# Antibody design against a mitomycin resistance protein

The target is a bacterial mitomycin resistance protein.

Target sequence: MNPNKVKRNNIVKLTDLPNIGKAMEQDLLLLGINKPSDLTEKNPYELYEDLCQKTGIKHDLCVLDVFISITRFMDGGEPKFWWEFTEERKRHIDDLE

Starting antibody Fv: VH: QVQLVQSGAEVKKPGSSVKVSCKASGGSISKDGISWVRQAPGQGLEWMGWINNNRDLENYAQKFQGRVIITADESSNTAYMELNSLKSEDTAVYYCAKPIPRKSKRYSLFRSGALGIWGQGTMVTVSS VL: DIVLTQTPLSLPVSLGDQASISCRSSQSLDNPKLVISLHWYLQKPGQSPKLLIYKTSKRFSGVPDRFSGSGSGTDFTLKISRVEAEDLGVYFCSQTNIAMRGTFGAGTKLELK

Predicted starting complex, target first:
């Protein structure tokens, strides 16, 4: 859902989360994340690594930024666009690039 | 440092199964996962599979898919490799091995698949 | 499956010689989506394999600097600048990908002339 349309008290399904469309929903289901509350206290860097290992491919790093956005939101943060987390992510990792 | 100690040598009949154990000390059996590798007498190394039980991740070599089951028990800090429907070609030394541990988040997203810690090996002989 | 072809299969040396072992992969390991890495192991007689080099050129803890690795694409090399008696044994190259799947080369036996 577009982050500007996300309302905290309206979160029922995964696609109600900021930046989550059908493709990202399928990725979350693959990780055993079936509902928004399953994201509470999850480490987004671990979720990204697990997704890459389970699918056997390196996903675009914007996927990691999406995972940061939804875990931050479920831990009490404001709904934000995934690209607002790109600089934070770059400070925290040494990518395999 | 993590150390891996495997169960003793086994002699099996064709068609039976074997279950080799691999106990970790000085670290978690599940952290970064565990691989199993075998070596037939006088031959090279053959990767069988890898699991990370805490992350629900597993991969098996196609050759062993359907015959090999790798498991881990956190309470005993022990991994197991079970190979079913044994044939004489399965006579080998079986090793458990662990990847090099993950570095801090700052340095790498992905740990190397290189196997830094190896068990002593378990000889499994399949003979009639 | 990625096949790794090692040459030579046997490498007779004298102590103090320089040694070079080749590993060729059936497909390029420069795949940004699969994230494939090449490694080298030594197995001494009666022992478990030991990691020497990982990610092409990185020496594992405790590995002497006389061991060096290089290569890219399909062609990889392990060099030993001055062979010592403790270096004798079978050398394996190995590749692993992001899914922790891997394969091994057939091995190169480093032995005295």

The site centres on a helical stretch from Tyr48 to Lys54 and the following loop, Gly56 to Lys58. H: and L: mark the antibody's heavy and light chains, each numbered sequentially; unprefixed residues are the target's. All structures and outcomes come from computation, and real binding may differ.

Each variant is built on and compared with the working design, the best so far.

## The loops around the site

Q: H:Leu57 rests on Gln53 and Lys54, and L:Ala99 grazes Gln53 and Gly56. Is changing H:Leu57 to Lys and L:Ala99 to Val harmful or helpful?

A: Harmful, by prediction. The antibody shifts pose, with the lysine hydrogen-bonding to Gly56's backbone and the valine meeting Lys58. Lysine may sit poorly beside Lys54.

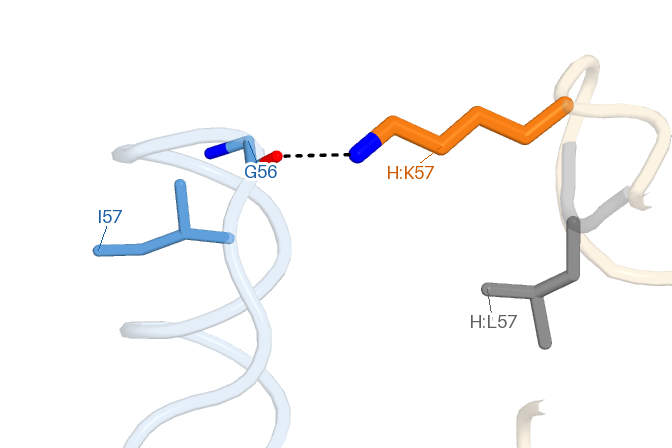
H:Leu57 to Lys near Gly56 and Ile57, with the old side chain gray, the new orange and target residues blue. These views use one predicted model apiece and draw its polar contacts as dashes; some don't hold up in repeat predictions, and the text doesn't count them.

Q: H:Ser108 brushes Leu96, and L:Leu34 brushes Gly56 and Ile57. Does changing both to Phe sacrifice binding strength?

A: No, predicted strength is about preserved, and the working design stays. H:Phe108 meets Tyr48 and Leu61, and L:Phe34 meets Ile57. Lost contacts with Arg91, His92 and Ile93 may cancel these gains.

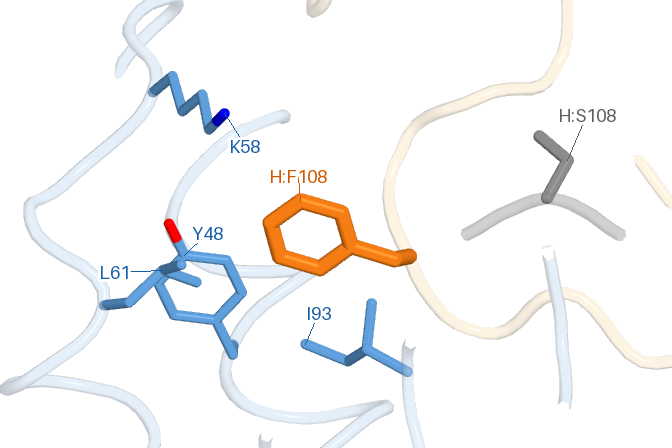
H:Ser108 to Phe near Tyr48, Leu61 and Ile93.

Q: H:Arg106 touches His92 and hydrogen-bonds to Arg91's backbone, while L:Ala99 grazes Gln53 and Gly56. Does changing both to Gln enhance binding?

A: No, predicted binding is roughly unaltered, so neither edit is kept. H:Gln106 only skims Asp94 and Asp95, but L:Gln99 bonds to Gln53's backbone, perhaps an even trade.

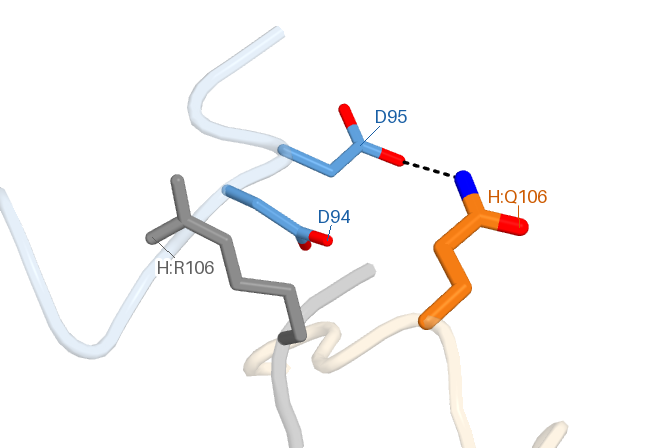
H:Arg106 to Gln near Asp94 and Asp95.

Q: H:Ser108 brushes Leu96, and L:Ile98 lies against Cys52 and Gly56 through Lys58. Is changing H:Ser108 to Thr and L:Ile98 to Pro harmful or helpful?

A: Very harmful in the model, which finds no reliable pose. Proline's rigid backbone could distort CDR-L3, though threonine may share the blame.

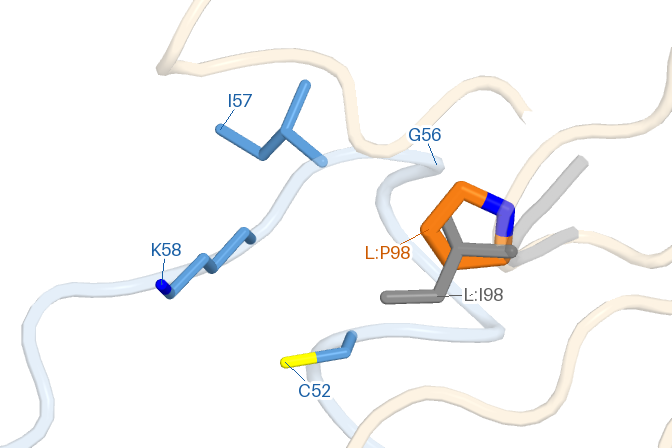
L:Ile98 to Pro, with Cys52, Gly56, Ile57 and Lys58.

## CDR-H2 and the central helix

Q: H:Leu57 rests on Gln53 and Lys54. Does H:Leu57 to Trp sacrifice binding strength?

A: No, predicted strength improves, and this becomes the working design. Tryptophan meets the same residues, and its broad ring probably covers their long side chains better. Nearby, H:Arg102 replaces H:Arg55 as Glu46's salt-bridge partner.

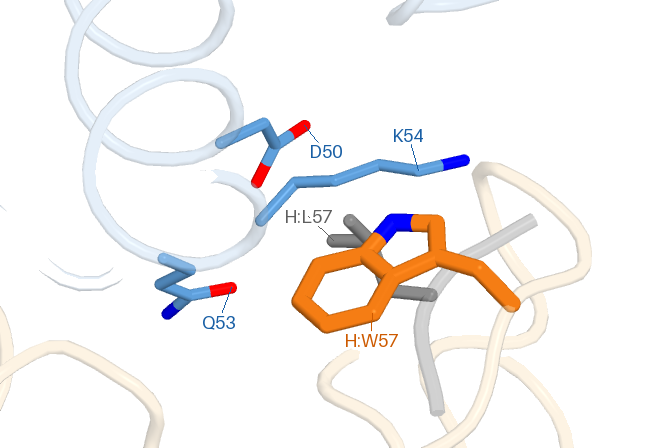
H:Leu57 to Trp near Asp50, Gln53 and Lys54.

Q: H:Arg55 forms a salt bridge with Asp50 and hydrogen-bonds to Leu31's backbone; L:Asp30 has no stable contact. Does changing both to Leu enhance binding?

A: No, it reduces predicted binding. H:Leu55 touches Asp50 and Lys54, while L:Leu30 engages nothing. Losing the charge pair is a plausible cost.

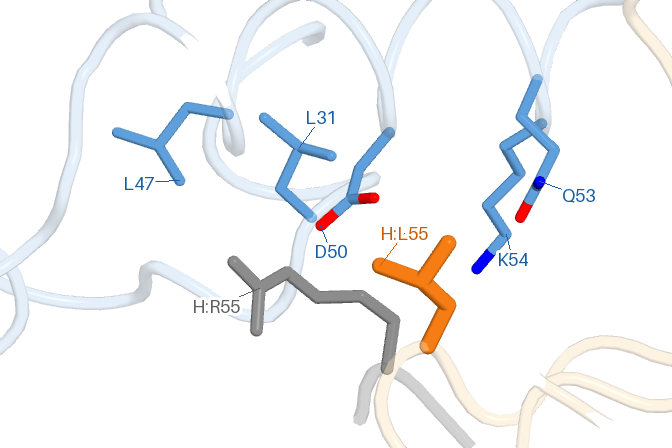
H:Arg55 to Leu near Leu31, Asp50 and Lys54.

Q: H:Asn54 has no lasting contact, while H:Arg55 engages Leu31 and Asp50. Is changing H:Asn54 to Ser and H:Arg55 to Leu harmful or helpful?

A: Harmful, as computed. Serine finds no partner, and leucine lies against Asp50 without balancing its charge.

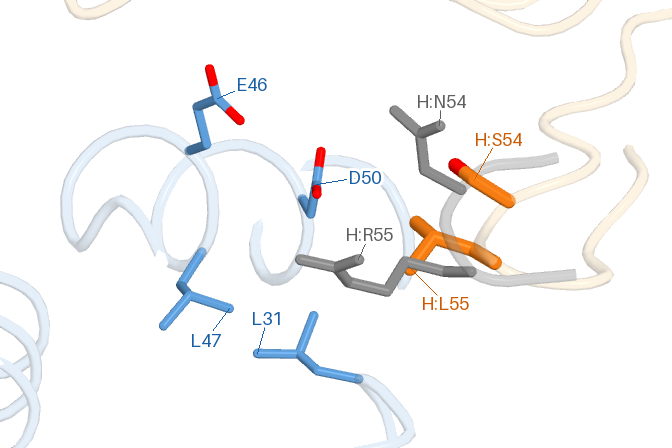
H:Asn54 to Ser and H:Arg55 to Leu near Leu31, Glu46 and Asp50.

Q: Does H:Arg55 to Leu alone, at the same Leu31 and Asp50 contact, sacrifice binding strength?

A: Yes, predicted strength is sacrificed. Leucine touches both residues and CDR-H3 gains backbone bonds, but here these apparently cannot replace arginine's charge and hydrogen bond.

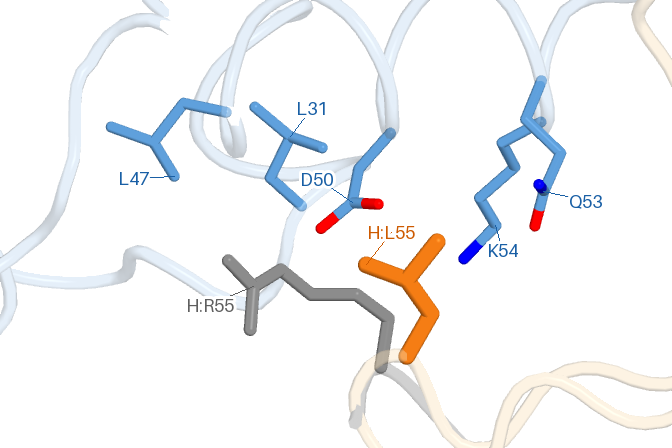
H:Arg55 to Leu near Leu31, Asp50 and Gln53.

## The helix and its adjoining loop

Q: H:Tyr107 touches Asn43, and L:Ile98 spans Cys52 and Gly56 through Lys58. Does changing H:Tyr107 to Asn and L:Ile98 to Val enhance binding?

A: Yes, it enhances predicted binding, and both edits join the working design. Asparagine hydrogen-bonds to His92, valine keeps all but the Lys58 contact, and H:Trp50 now meets Gln53. Either edit could be responsible.

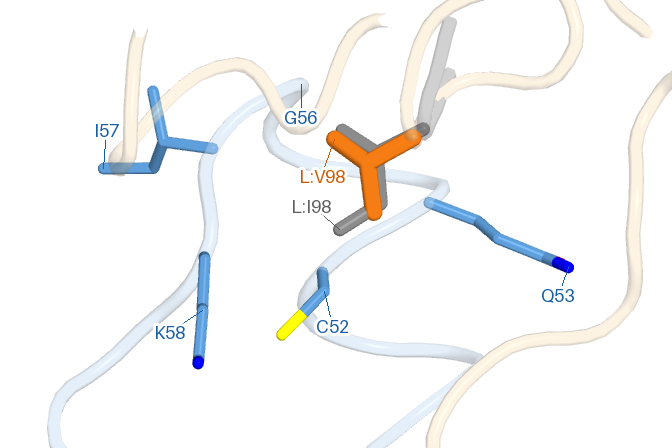
L:Ile98 to Val near Cys52, Gly56, Ile57 and Lys58.

Q: H:Arg55 now holds only its salt bridge with Asp50. Is H:Arg55 to Leu harmful or helpful here?

A: Harmful, the model predicts. Leucine touches Leu31 and Asp50, and its backbone bonds to Lys54, yet positive charge still seems worth more in this setting.

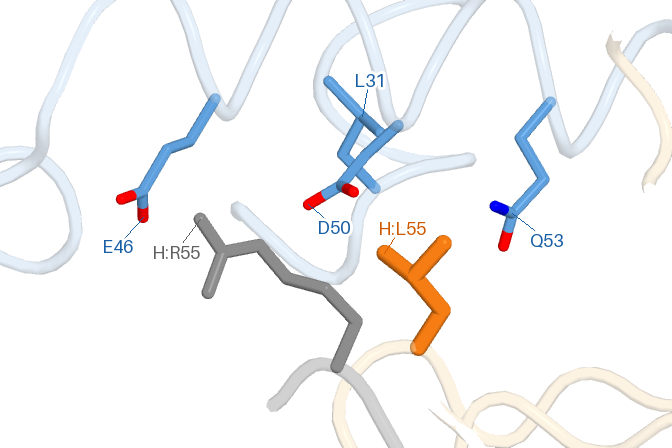
H:Arg55 to Leu near Leu31, Glu46 and Asp50.

Q: H:Arg55 pairs with Asp50, and L:Lys33 bonds to Lys58, backbone to backbone. Does changing H:Arg55 to Ser and L:Lys33 to Asn sacrifice binding strength?

A: Yes, predicted strength falls sharply. Serine merely touches Asp50, while asparagine keeps the backbone bond. Removing two positive charges may weaken attraction to the acidic helix.

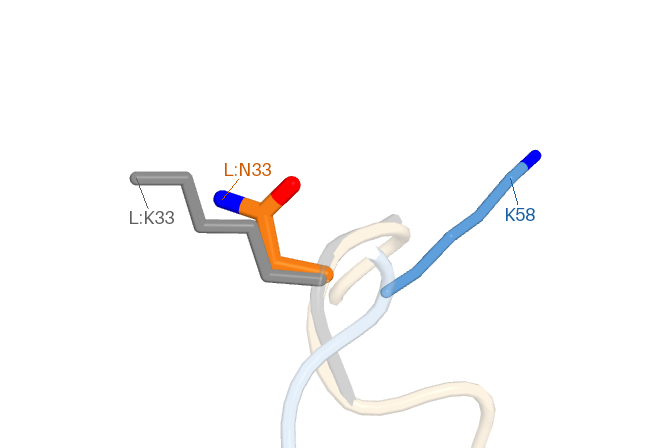
L:Lys33 to Asn beside Lys58.

Q: H:Trp57 covers Asp50 and Lys54, and L:Val98 touches Cys52, Gly56 and Ile57. Does reverting H:Trp57 to Leu and L:Val98 to Ile enhance binding?

A: No, it reduces predicted binding. Leucine adds Gln53 and isoleucine adds Lys58, so touching more residues is no guarantee. The loss fits tryptophan's earlier advantage.

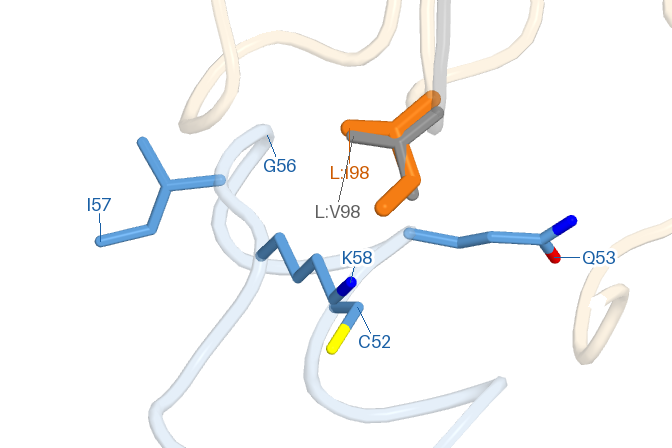
L:Val98 to Ile near Cys52, Gly56 and Lys58.

Q: H:Arg55 pairs with Asp50, and H:Glu58 has no stable contact. Is changing H:Arg55 to Leu and H:Glu58 to Thr harmful or helpful?

A: Helpful, by prediction, and this becomes the working design. Leucine rests on Leu31 and Asp50, H:Trp50 gains a hydrogen bond to Gln53, and threonine touches nothing steadily. Leucine alone did worse on this background, so the threonine edit makes the difference. Removing a negative charge may offset losing a positive one.

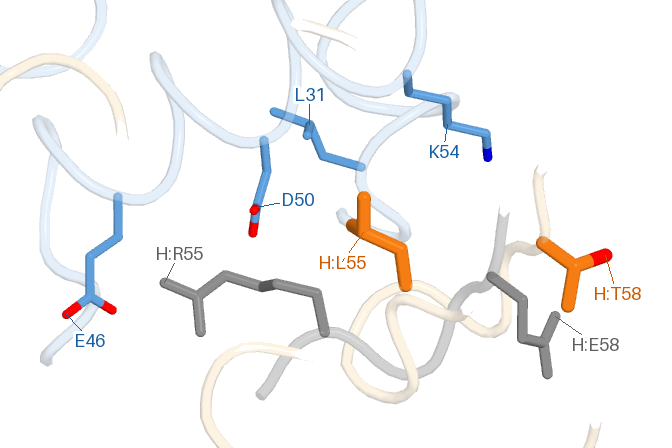
H:Arg55 to Leu and H:Glu58 to Thr near Leu31, Asp50 and Lys54.

## The Gly56 loop and the periphery

Q: L:Lys58 has no lasting contact, and L:Val98 touches Cys52, Gly56 and Ile57. Does changing L:Lys58 to Tyr and L:Val98 to Ile sacrifice binding strength?

A: Yes, modelled strength drops. Tyrosine finds no partner, and isoleucine reaches the target's Lys58, possibly crowding that loop.

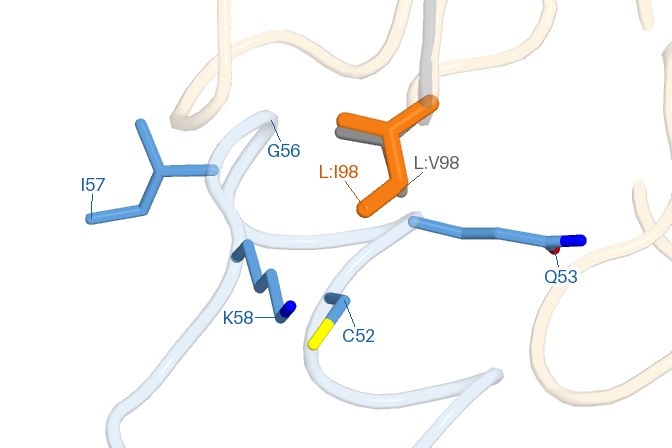
L:Val98 to Ile near Gly56, Ile57 and Lys58.

Q: L:Asp30 has no stable contact, and L:Val98 sits against Cys52, Gly56 and Ile57. Does changing L:Asp30 to Leu and L:Val98 to Ile enhance binding?

A: No, expected binding declines, although H:Asn107 regains its His92 bond. Leucine engages nothing and isoleucine again reaches Lys58, so the contacts offer no clear cause.

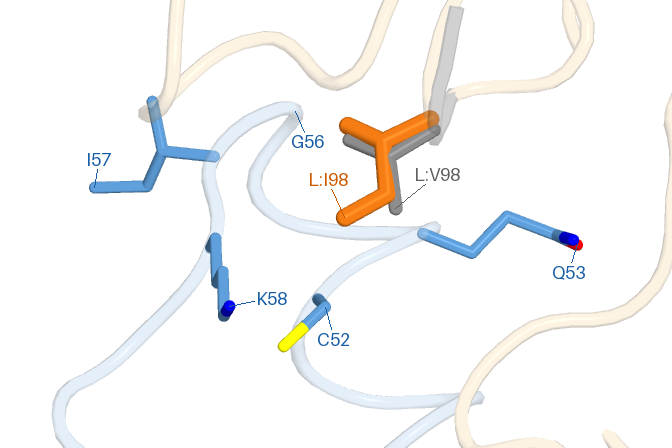
L:Val98 to Ile near Cys52, Gln53 and Lys58.

Q: H:Lys103 has no steady partner, and L:Val98 meets Cys52, Gly56 and Ile57. Is changing H:Lys103 to Arg and L:Val98 to Ile harmful or helpful?

A: Harmful, as modelled. Arginine keeps the charge and stays unengaged, while isoleucine adds Lys58. The repeated losses suggest valine fits better, though this edit is never tested alone.

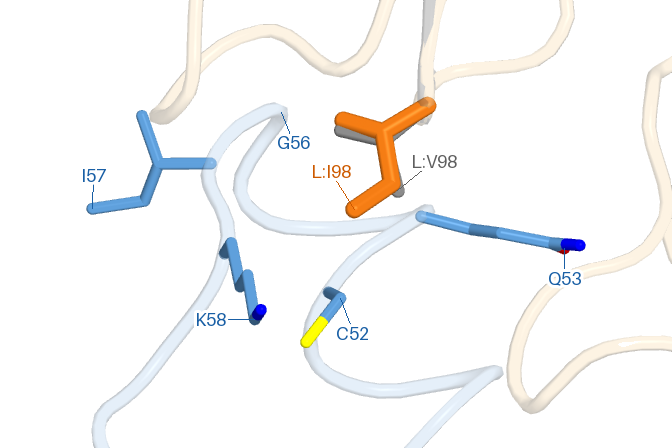
L:Val98 to Ile near Cys52, Ile57 and Lys58.

Q: Neither H:Asn53 nor L:Asn31 steadily touches the target. Does changing H:Asn53 to Ser and L:Asn31 to Asp sacrifice binding strength?

A: Yes, predicted strength is lost. Neither new residue makes a stable contact, but H:Asn52 loses its hydrogen bond to Asp50. A subtly reshaped loop or the added negative charge could be responsible.

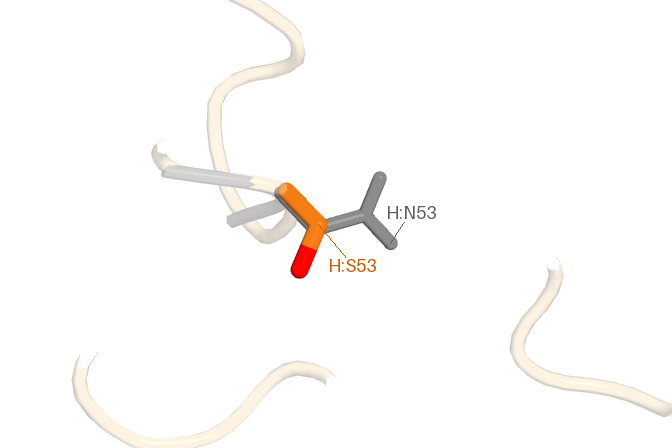
H:Asn53 to Ser, with no target residue close enough to draw.

## CDR-H3 at Tyr48

Q: H:Leu109 nestles against Tyr48 and Ile93. Does H:Leu109 to Tyr enhance binding?

A: No, it greatly reduces predicted binding. Tyrosine adds Tyr45 and Leu61, but the bonds from H:Trp50 to Gln53 and H:Asn52 to Asp50 disappear. The larger ring probably pushes the antibody out of its fit.

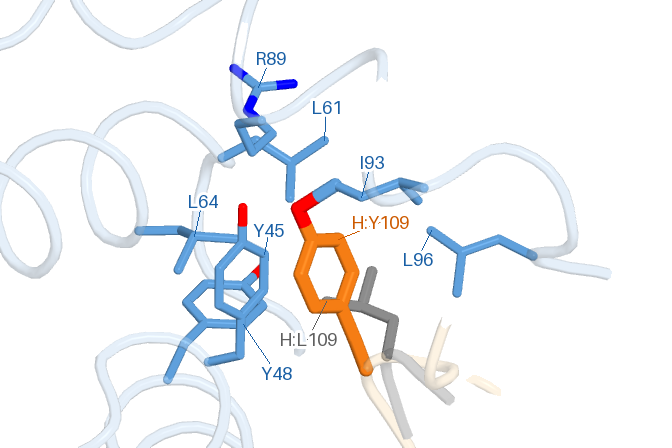
H:Leu109 to Tyr among Tyr45, Tyr48, Leu61 and Ile93.

## What the target wants

The best design carries H:Leu55, H:Trp57, H:Thr58, H:Asn107 and L:Val98. It is predicted to be far better than the start, with a confidently modelled interface.

Final antibody Fv: VH: QVQLVQSGAEVKKPGSSVKVSCKASGGSISKDGISWVRQAPGQGLEWMGWINNNLDWTNYAQKFQGRVIITADESSNTAYMELNSLKSEDTAVYYCAKPIPRKSKRNSLFRSGALGIWGQGTMVTVSS VL: DIVLTQTPLSLPVSLGDQASISCRSSQSLDNPKLVISLHWYLQKPGQSPKLLIYKTSKRFSGVPDRFSGSGSGTDFTLKISRVEAEDLGVYFCSQTNVAMRGTFGAGTKLELK

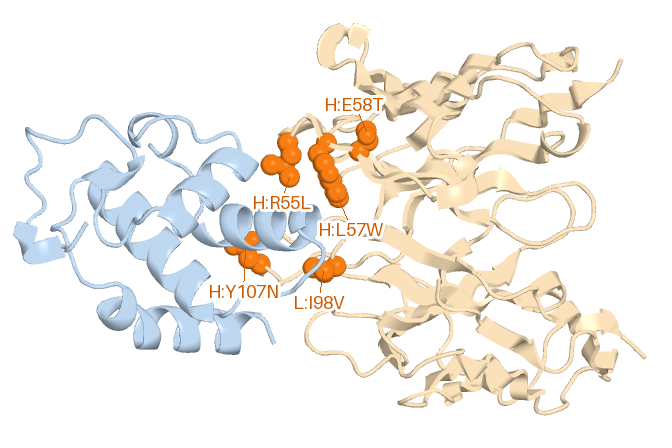
The final complex, with the target pale blue, the antibody pale orange and changed side chains as orange spheres.

The predictions favor well-fitted hydrophobic side chains: tryptophan at H:57 over Gln53 and Lys54, leucine at H:109 against Tyr48 and Ile93, and probably valine at L:98 against Cys52, Gly56 and Ile57. Facing Asp50, they favor arginine at H:55 while H:58 is glutamate, but leucine paired with threonine does better still.

Other anchors are never edited, so their role is inferred from contacts. H:Phe110 lies against Tyr48 and Cys52, H:Arg102 and H:Arg111 pair with Glu49, H:Trp50 and H:Asn52 hydrogen-bond to Gln53, and H:Asn52 also bonds to Asp50.

The predictions argue against tyrosine at H:109 and, less certainly, against proline at L:98 or removing positive charge without compensation.